Q: An arginine in a loop of the target lies between two acidic side chains of a 75-residue minibinder. The target is the negative modulator of initiation of replication from Gammaproteobacteria.

Its sequence is: MKKIEIDDELYQYIASNTQSIGESASQILRRLLKLDTDTPNLNVTDTEQKEKQSAPEEKKEHKCDNVFNILNKEELAMQKGVVGRFLFILSALHRTHKGIFNKVLDIKGRDRIYFATNKEDLIASGSSTNPKNIMDSGYWVMTNSNTTRKKMMVHEVAISLGYSEDEAEKLRDYL

The starting binder is: SYNFSPSILEDLEDLRGAAEEGDEDALKDHEKTLDTTLAKMSPEEAKAYKKVYKKLMKEGKKRVKKKKEEEAANQ

A model of the two together, with the target as the first chain:
């Protein structure tokens, strides 16, 4: 086993490219350095790896991984209440941005967390969180907040996932 | 005096916002979780929390009723 020294910026970049719990830095680096076959298996992560970008040459639109392409307002209106819509929007964001969705774990309140990978961490974080699973995602979110806070959370999730301020506001207003 | 812990203050802030907004779903969620929330408190803290909770829920339910009446009148 060999050790290398890397700066904090590189460390965070490598860590942000983790796709599996327990994945080693070596496995991450092999993937990033294309020691595997270059296959376009379109997780959002591929797009980020090419951030140094050979420049996407045919210039298809820049928002091909955009949640607005899969959010149907009629389906959203069928959700039960604000909590239902909240979970539906978060689920769509997870499906669209699976490779970077872990960034939501950094979105926190003053003295409690808002997201976790298990229910118990949310229960332990605050007095009243009412954790719910974000459908099919392996992520949990507190839902015992008012609508204004849920809108703020949707906005912050969108920003963390790379949406513009205008897009985040639009998505927040879907709630 | 009752200095609520920071996480309880955040919970009360959410409840106050729900009451001010007339957010029926959020108010119902707080009703469902009240016993769990109280179980995490000392008896004195729980008593103080219940007083604030009852006031905010009463105000919130009034706001919800008023919004429903206004919506019905505007058809």

How do they meet?

A: All structures and binding changes here come from computation, not measurement. That arginine, the target's Arg112, forms salt bridges with Glu10 and Asp14 on the binder's first helix. The second helix reaches the target's Val82, Ser127, Ser128 and Asn144. Throughout, residues numbered 80 or higher are the target's, and lower ones are the binder's.

Q: Does Glu13Arg/Glu21His/Lys40Tyr weaken or strengthen binding?

A: It is predicted to weaken it. Originally, Glu13 pairs with Arg110, Glu21 hydrogen-bonds to Thr148, and Lys40 bonds to the backbone of Ile123, Gly126 and Ser127. Arg13 might repel Arg110, but the variant cannot be placed reliably, so its contacts are unknown.

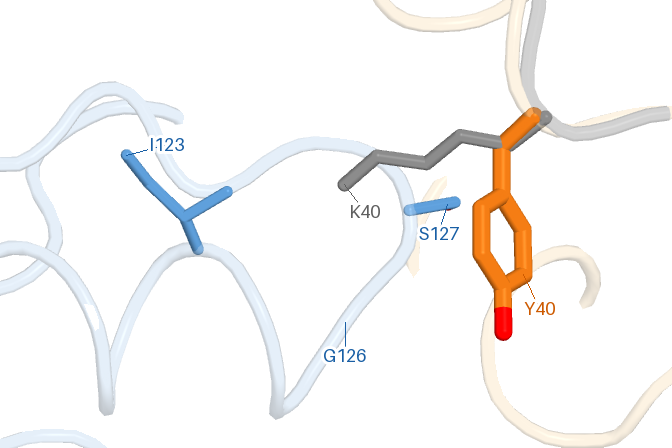
Lys40Tyr is overlaid on the earlier pose near target Ile123, Gly126 and Ser127, with the old side chain gray, the new one orange and target residues blue. Each close-up shows one of several predicted models, with close polar atoms joined by dashes; the discussion ignores those that don't recur across predictions.

Q: Is Asp11Ser/Glu21Tyr/Thr37Leu a neutral change?

A: No, it's predicted to be detrimental. Asp11 only grazes the target, whereas Thr37 makes a hydrogen bond to Ser128 that leucine's side chain cannot. No dependable structure shows which edit matters.

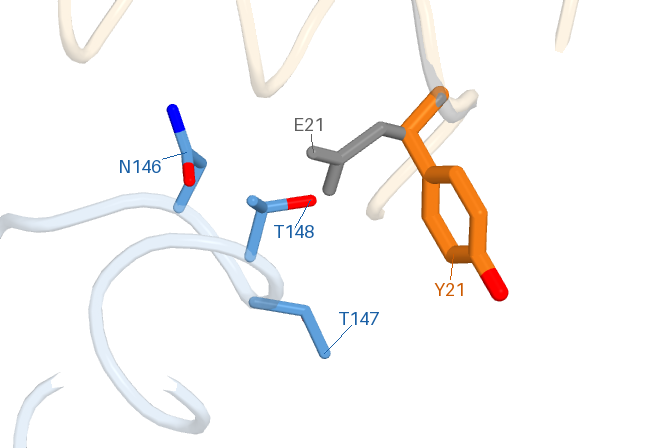
Glu21Tyr is overlaid on the earlier pose beside target Asn146, Thr147 and Thr148.

Q: Would Glu21Tyr/Thr37Asn help or hurt the interaction?

A: Hurt, by the prediction, even with position 37 kept polar. Tyrosine may fit poorly where Glu21 meets Asn146 and Thr148, though the placement is again uncertain and neither edit is isolated.

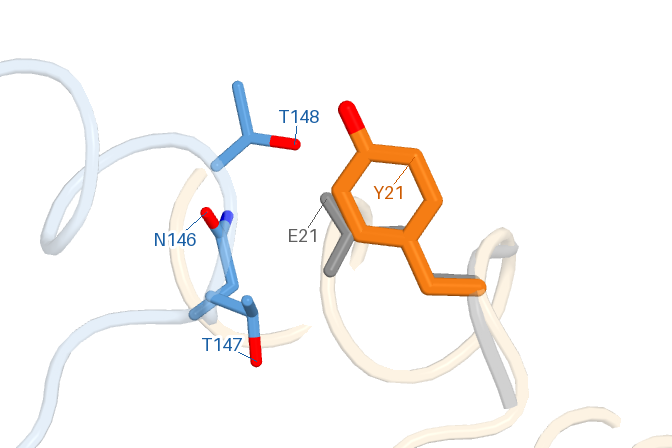
This variant's Glu21Tyr is superimposed on the earlier pose near target Asn146, Thr147 and Thr148.

Q: Does Asp14Asn/Asp25Met weaken or strengthen binding?

A: It weakens predicted binding. Asp14 bridges Arg112 and Arg149, while Asp25 hydrogen-bonds to the backbone of Val82. Losing both carboxylates plausibly costs those interactions, but the new arrangement is unresolved.

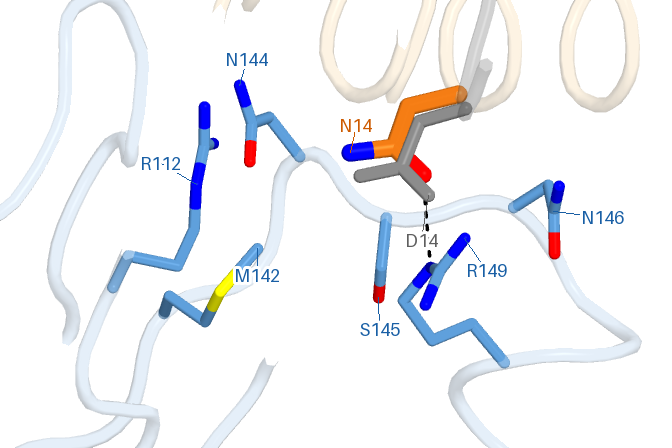
Asp14Asn is shown with target Arg112, Ser145, Asn146 and Arg149.

Q: Is Ile8Thr/Glu10Met/Thr37Ile neutral as far as binding goes?

A: Yes, about neutral as modelled, and the start remains the current lead. Met10 trades glutamate's salt bridge and backbone bonds for packing against Asp111, Arg112, Tyr114 and Arg149. Ile37 loses the bond to Ser128, and Thr8 makes no lasting contact. Arg112 releases Asp14 but engages Ser7 and Asp11, which may compensate.

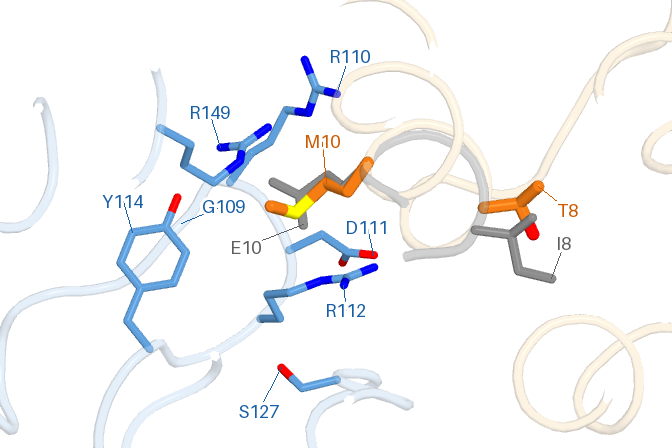
Glu10Met and Ile8Thr are shown with target Asp111, Arg112, Tyr114, Ser127 and Arg149.

Q: Would Ile8Glu/Ala18Met/Glu21Arg help or hurt?

A: It is expected to hurt. On the first helix, Ile8 and Ala18 merely brush Ser127 and Asn146, respectively, while Glu21 bonds to Thr148. With no trustworthy geometry for the variant, contacts cannot explain the loss.

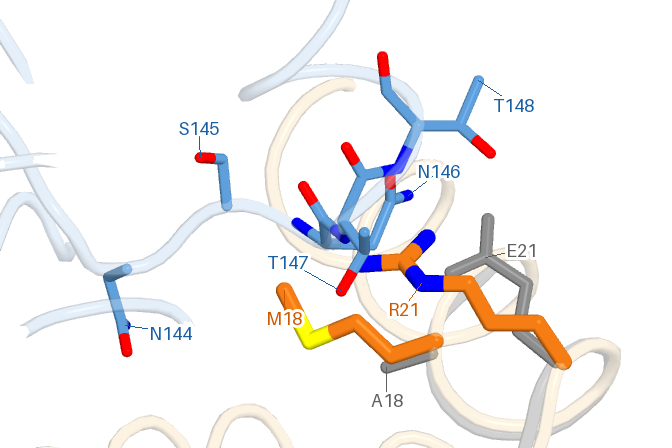
Glu21Arg and Ala18Met are overlaid on the earlier pose along target Asn144 to Thr148.

Q: Does Asp25Glu/Ala26Ser/His30Phe weaken or strengthen binding?

A: It greatly strengthens predicted binding, and this variant becomes the current lead. All three edits sit on the second helix. The longer Glu25 keeps the backbone bond to Val82 and adds packing against Gly81 and Val82. Ser26 bonds to the backbone of Ser145, which alanine only skimmed. Phe30 gives up histidine's bond to the Asn144 backbone but lies against both Asn144 and Ser145.

Elsewhere, Asp11 gains a salt bridge to Arg112 and hydrogen bonds to Ser127, while Lys40 loses its Ser127 backbone bond. A closer fit along the second helix may explain the gain, but no single edit can take the credit.

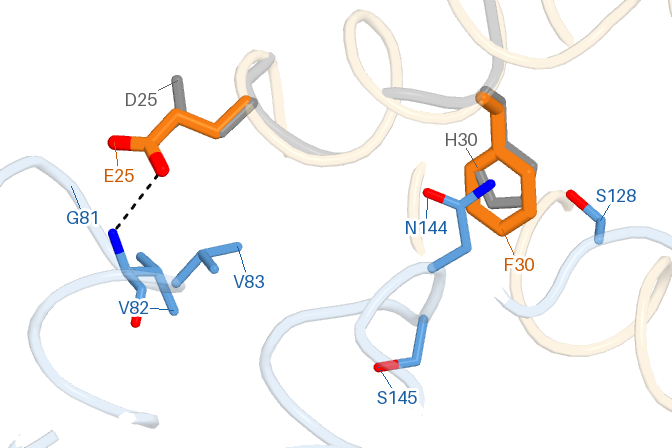
Asp25Glu and His30Phe are shown near target Gly81, Val82, Asn144 and Ser145, with the old binder overlaid on the new pose.

Q: Is Ile8Thr/Asp29Gly a neutral change on top of that?

A: No, it's computed to be beneficial, and both edits join the current lead. Thr8 hydrogen-bonds to Ser127, which isoleucine hardly reached, and Asp11 exchanges its bond to that serine's side chain for packing. Asp29 had only glancing contact with Val83, Thr143 and Asn144, and Gly29 just grazes Asn144. The new hydroxyl, the removal of a little-used charge, or both could be responsible.

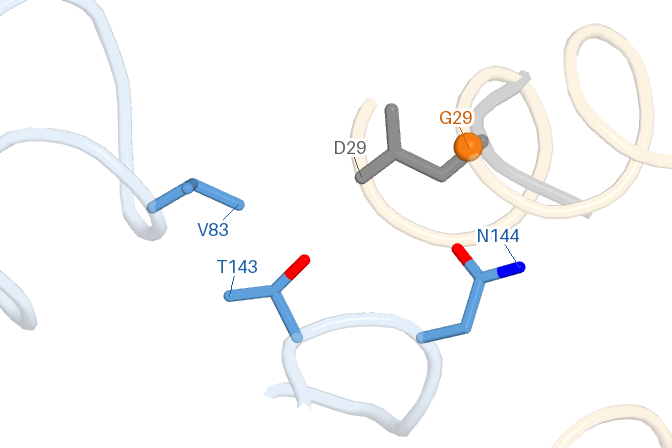
Asp29Gly is shown beside target Val83, Thr143 and Asn144.

Q: Would Pro6Lys/Ser26Glu/Thr37Ile help or hurt?

A: Hurt badly, according to the prediction. Ser26 touches the target only lightly in the current lead, and Glu26 adds bonds to Thr147 and a salt bridge to Lys150. However, Lys6 loses proline's packing against Asp111, Ile37 loses the Ser127 backbone bond and Ser128 packing, and Thr8's bond to Ser127 goes too. The losses apparently outweigh the gains.

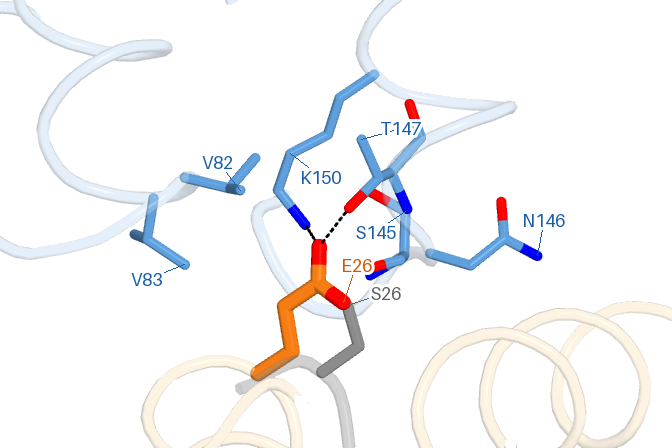
Ser26Glu is shown with target Asn146, Thr147 and Lys150.

Q: Does Asp14Gln/Phe30Ile/Lys40Ile weaken or strengthen binding?

A: It sharply weakens modelled binding, and the binder sits differently. Gln14 rests against Val83 instead of pairing with Arg112 and Arg149. Ile30 has no stable contact, and Ile40 lies by Thr148, having lost lysine's backbone bonds. Removing these anchors together probably undoes the original arrangement.

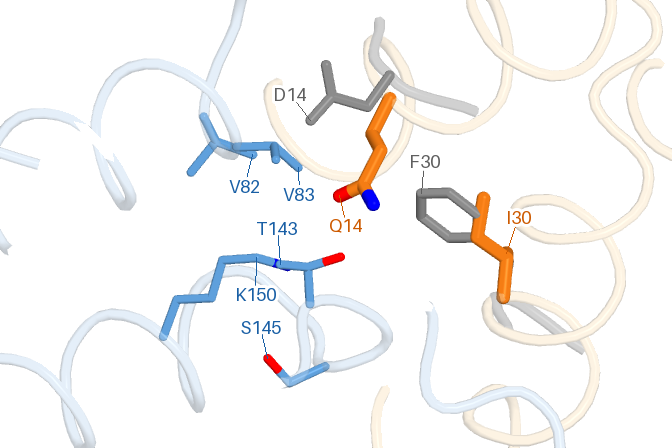
Asp14Gln and Phe30Ile are shown near target Val82, Val83, Thr143 and Ser145, with the old binder overlaid on the new pose.

Q: Is Asp23Glu/Glu25Asp/Thr37Ile neutral?

A: No, it's predicted to be highly detrimental. In the binder's loop, Asp23 bonds to the side chain and backbone of Thr147, whereas Glu23 scarcely meets it, suggesting that length matters. Asp25 retains the backbone bonds to Val82 and Val83, but Ile37 loses the one to Ser127. Thr37Ile also appeared in a neutral variant, so its share is unclear.

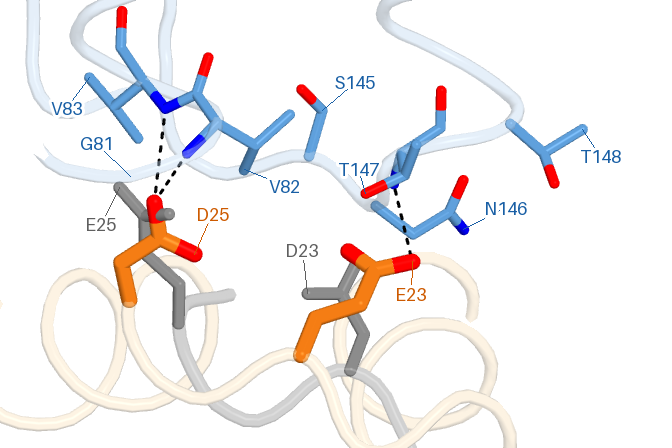
Glu25Asp and Asp23Glu are shown with target Gly81, Val82, Val83 and Thr147.

Q: Would Ala18Arg/Phe30Trp/Lys40Ala help or hurt?

A: It is expected to hurt a great deal. Ala18 lies near Ser145 and Asn146, and Phe30 against Asn144 and Ser145, so larger residues might crowd that loop. Alanine also lacks the amine that Lys40 offers the Ile123 and Gly126 backbone. These remain inferences, since no reliable placement emerges.

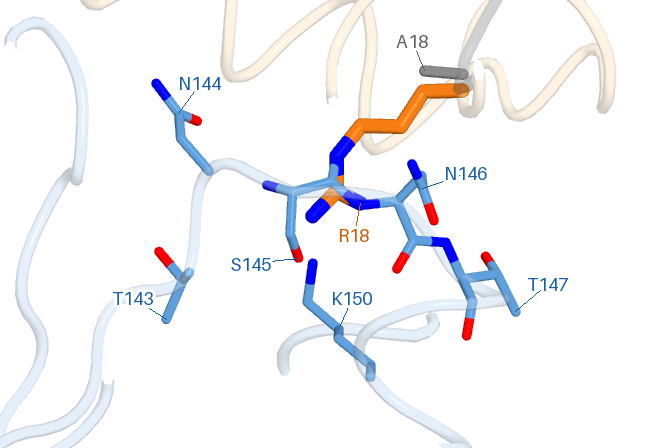
Ala18Arg is overlaid on the earlier pose near target Ser145, Asn146 and Lys150.

Q: Does Glu10Asp/Phe30Val weaken or strengthen binding?

A: It weakens computed binding severely. Asp10 keeps the Arg112 salt bridge but loses the backbone bonds to Arg110 and Asp111. Val30 only brushes Asn144, and Thr8 no longer bonds to Ser127. Both replacements may simply be too short.

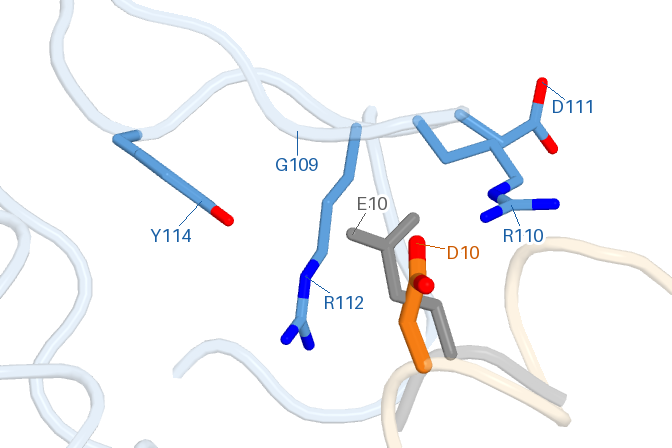
Glu10Asp is shown with target Gly109, Arg110, Asp111 and Arg112.

Q: Is Glu10Ile/Asp11Ala a neutral change?

A: No, the predicted loss is large. Both positions give up their Arg112 salt bridges and backbone bonds, leaving Ile10 against Asp111 and Ala11 grazing Ser128. Glu13 also loses Arg110. The earlier neutral variant with Met10 kept Asp11, so losing both acids may be the difference, although the surrounding design differs too.

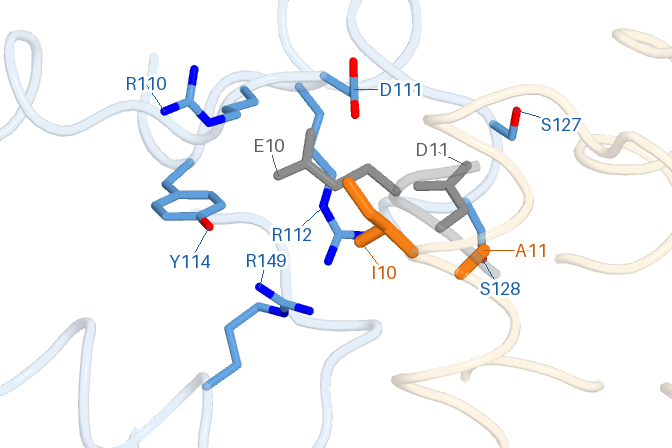
Glu10Ile and Asp11Ala are shown with target Arg110, Asp111, Arg112, Ser127 and Ser128.

Q: Would Ala18Val/Glu25Asp/Phe30Tyr help or hurt?

A: Hurt, as modelled. Val18 gains packing against Asn146, and Tyr30 bonds to the Asn144 backbone but leaves Ser145. Asp25 loses the bonds to Val82 and Val83, while Glu10 and Glu13 lose their polar links to Arg110. Since Asp25 kept its bonds in another variant, the combination may be shifting the binder.

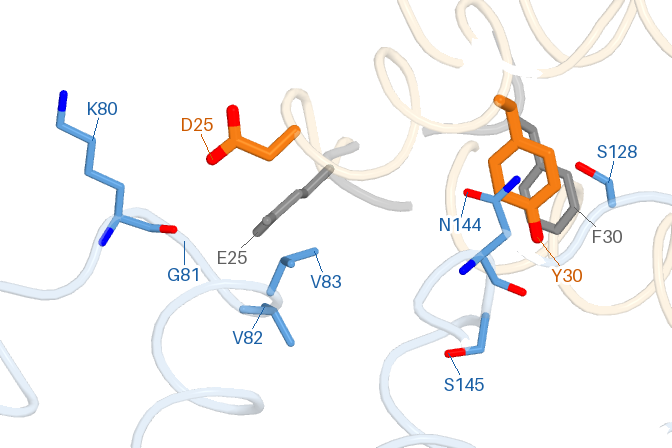
Phe30Tyr and Glu25Asp are shown with target Lys80, Gly81, Val82, Asn144 and Ser145.

Q: Which design comes out best overall?

A: The one carrying Ile8Thr/Asp25Glu/Ala26Ser/Asp29Gly/His30Phe. Its interface is confidently modelled, and its predicted binding is far better than the start's.

Its sequence is: SYNFSPSTLEDLEDLRGAAEEGDEESLKGFEKTLDTTLAKMSPEEAKAYKKVYKKLMKEGKKRVKKKKEEEAANQ

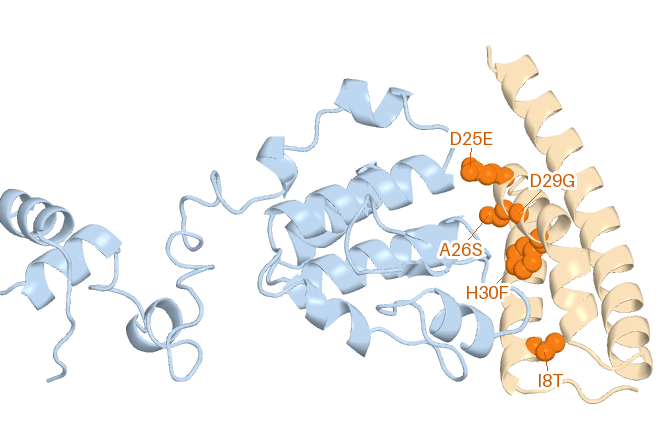
The whole final complex shows the target in pale blue, the binder in pale orange, and side chains that differ from the start as orange spheres.

Q: What does this target want from a binder?

A: The predictions favor an acidic first helix, with Glu10, Asp11 and Asp14 around the target's Arg112, Glu13 at Arg110, and Asp14 also reaching Arg149. They favor small hydroxyl side chains, Thr8 and Thr37, beside Ser127, and partners for exposed target backbone: Asp23 at Thr147, Glu25 at Val82 and Val83, and Lys40 at Ile123 and Gly126. Phenylalanine at position 30 appears to suit the Asn144 and Ser145 surface.

They disfavor variants that strip several acids, resize Glu10 or Asp23 while keeping the charge, replace Phe30 or Lys40, or enlarge Ala18. Because the edits came in groups, each preference is an inference, but added contacts repeatedly fail to improve predicted binding when several established ones are lost in exchange.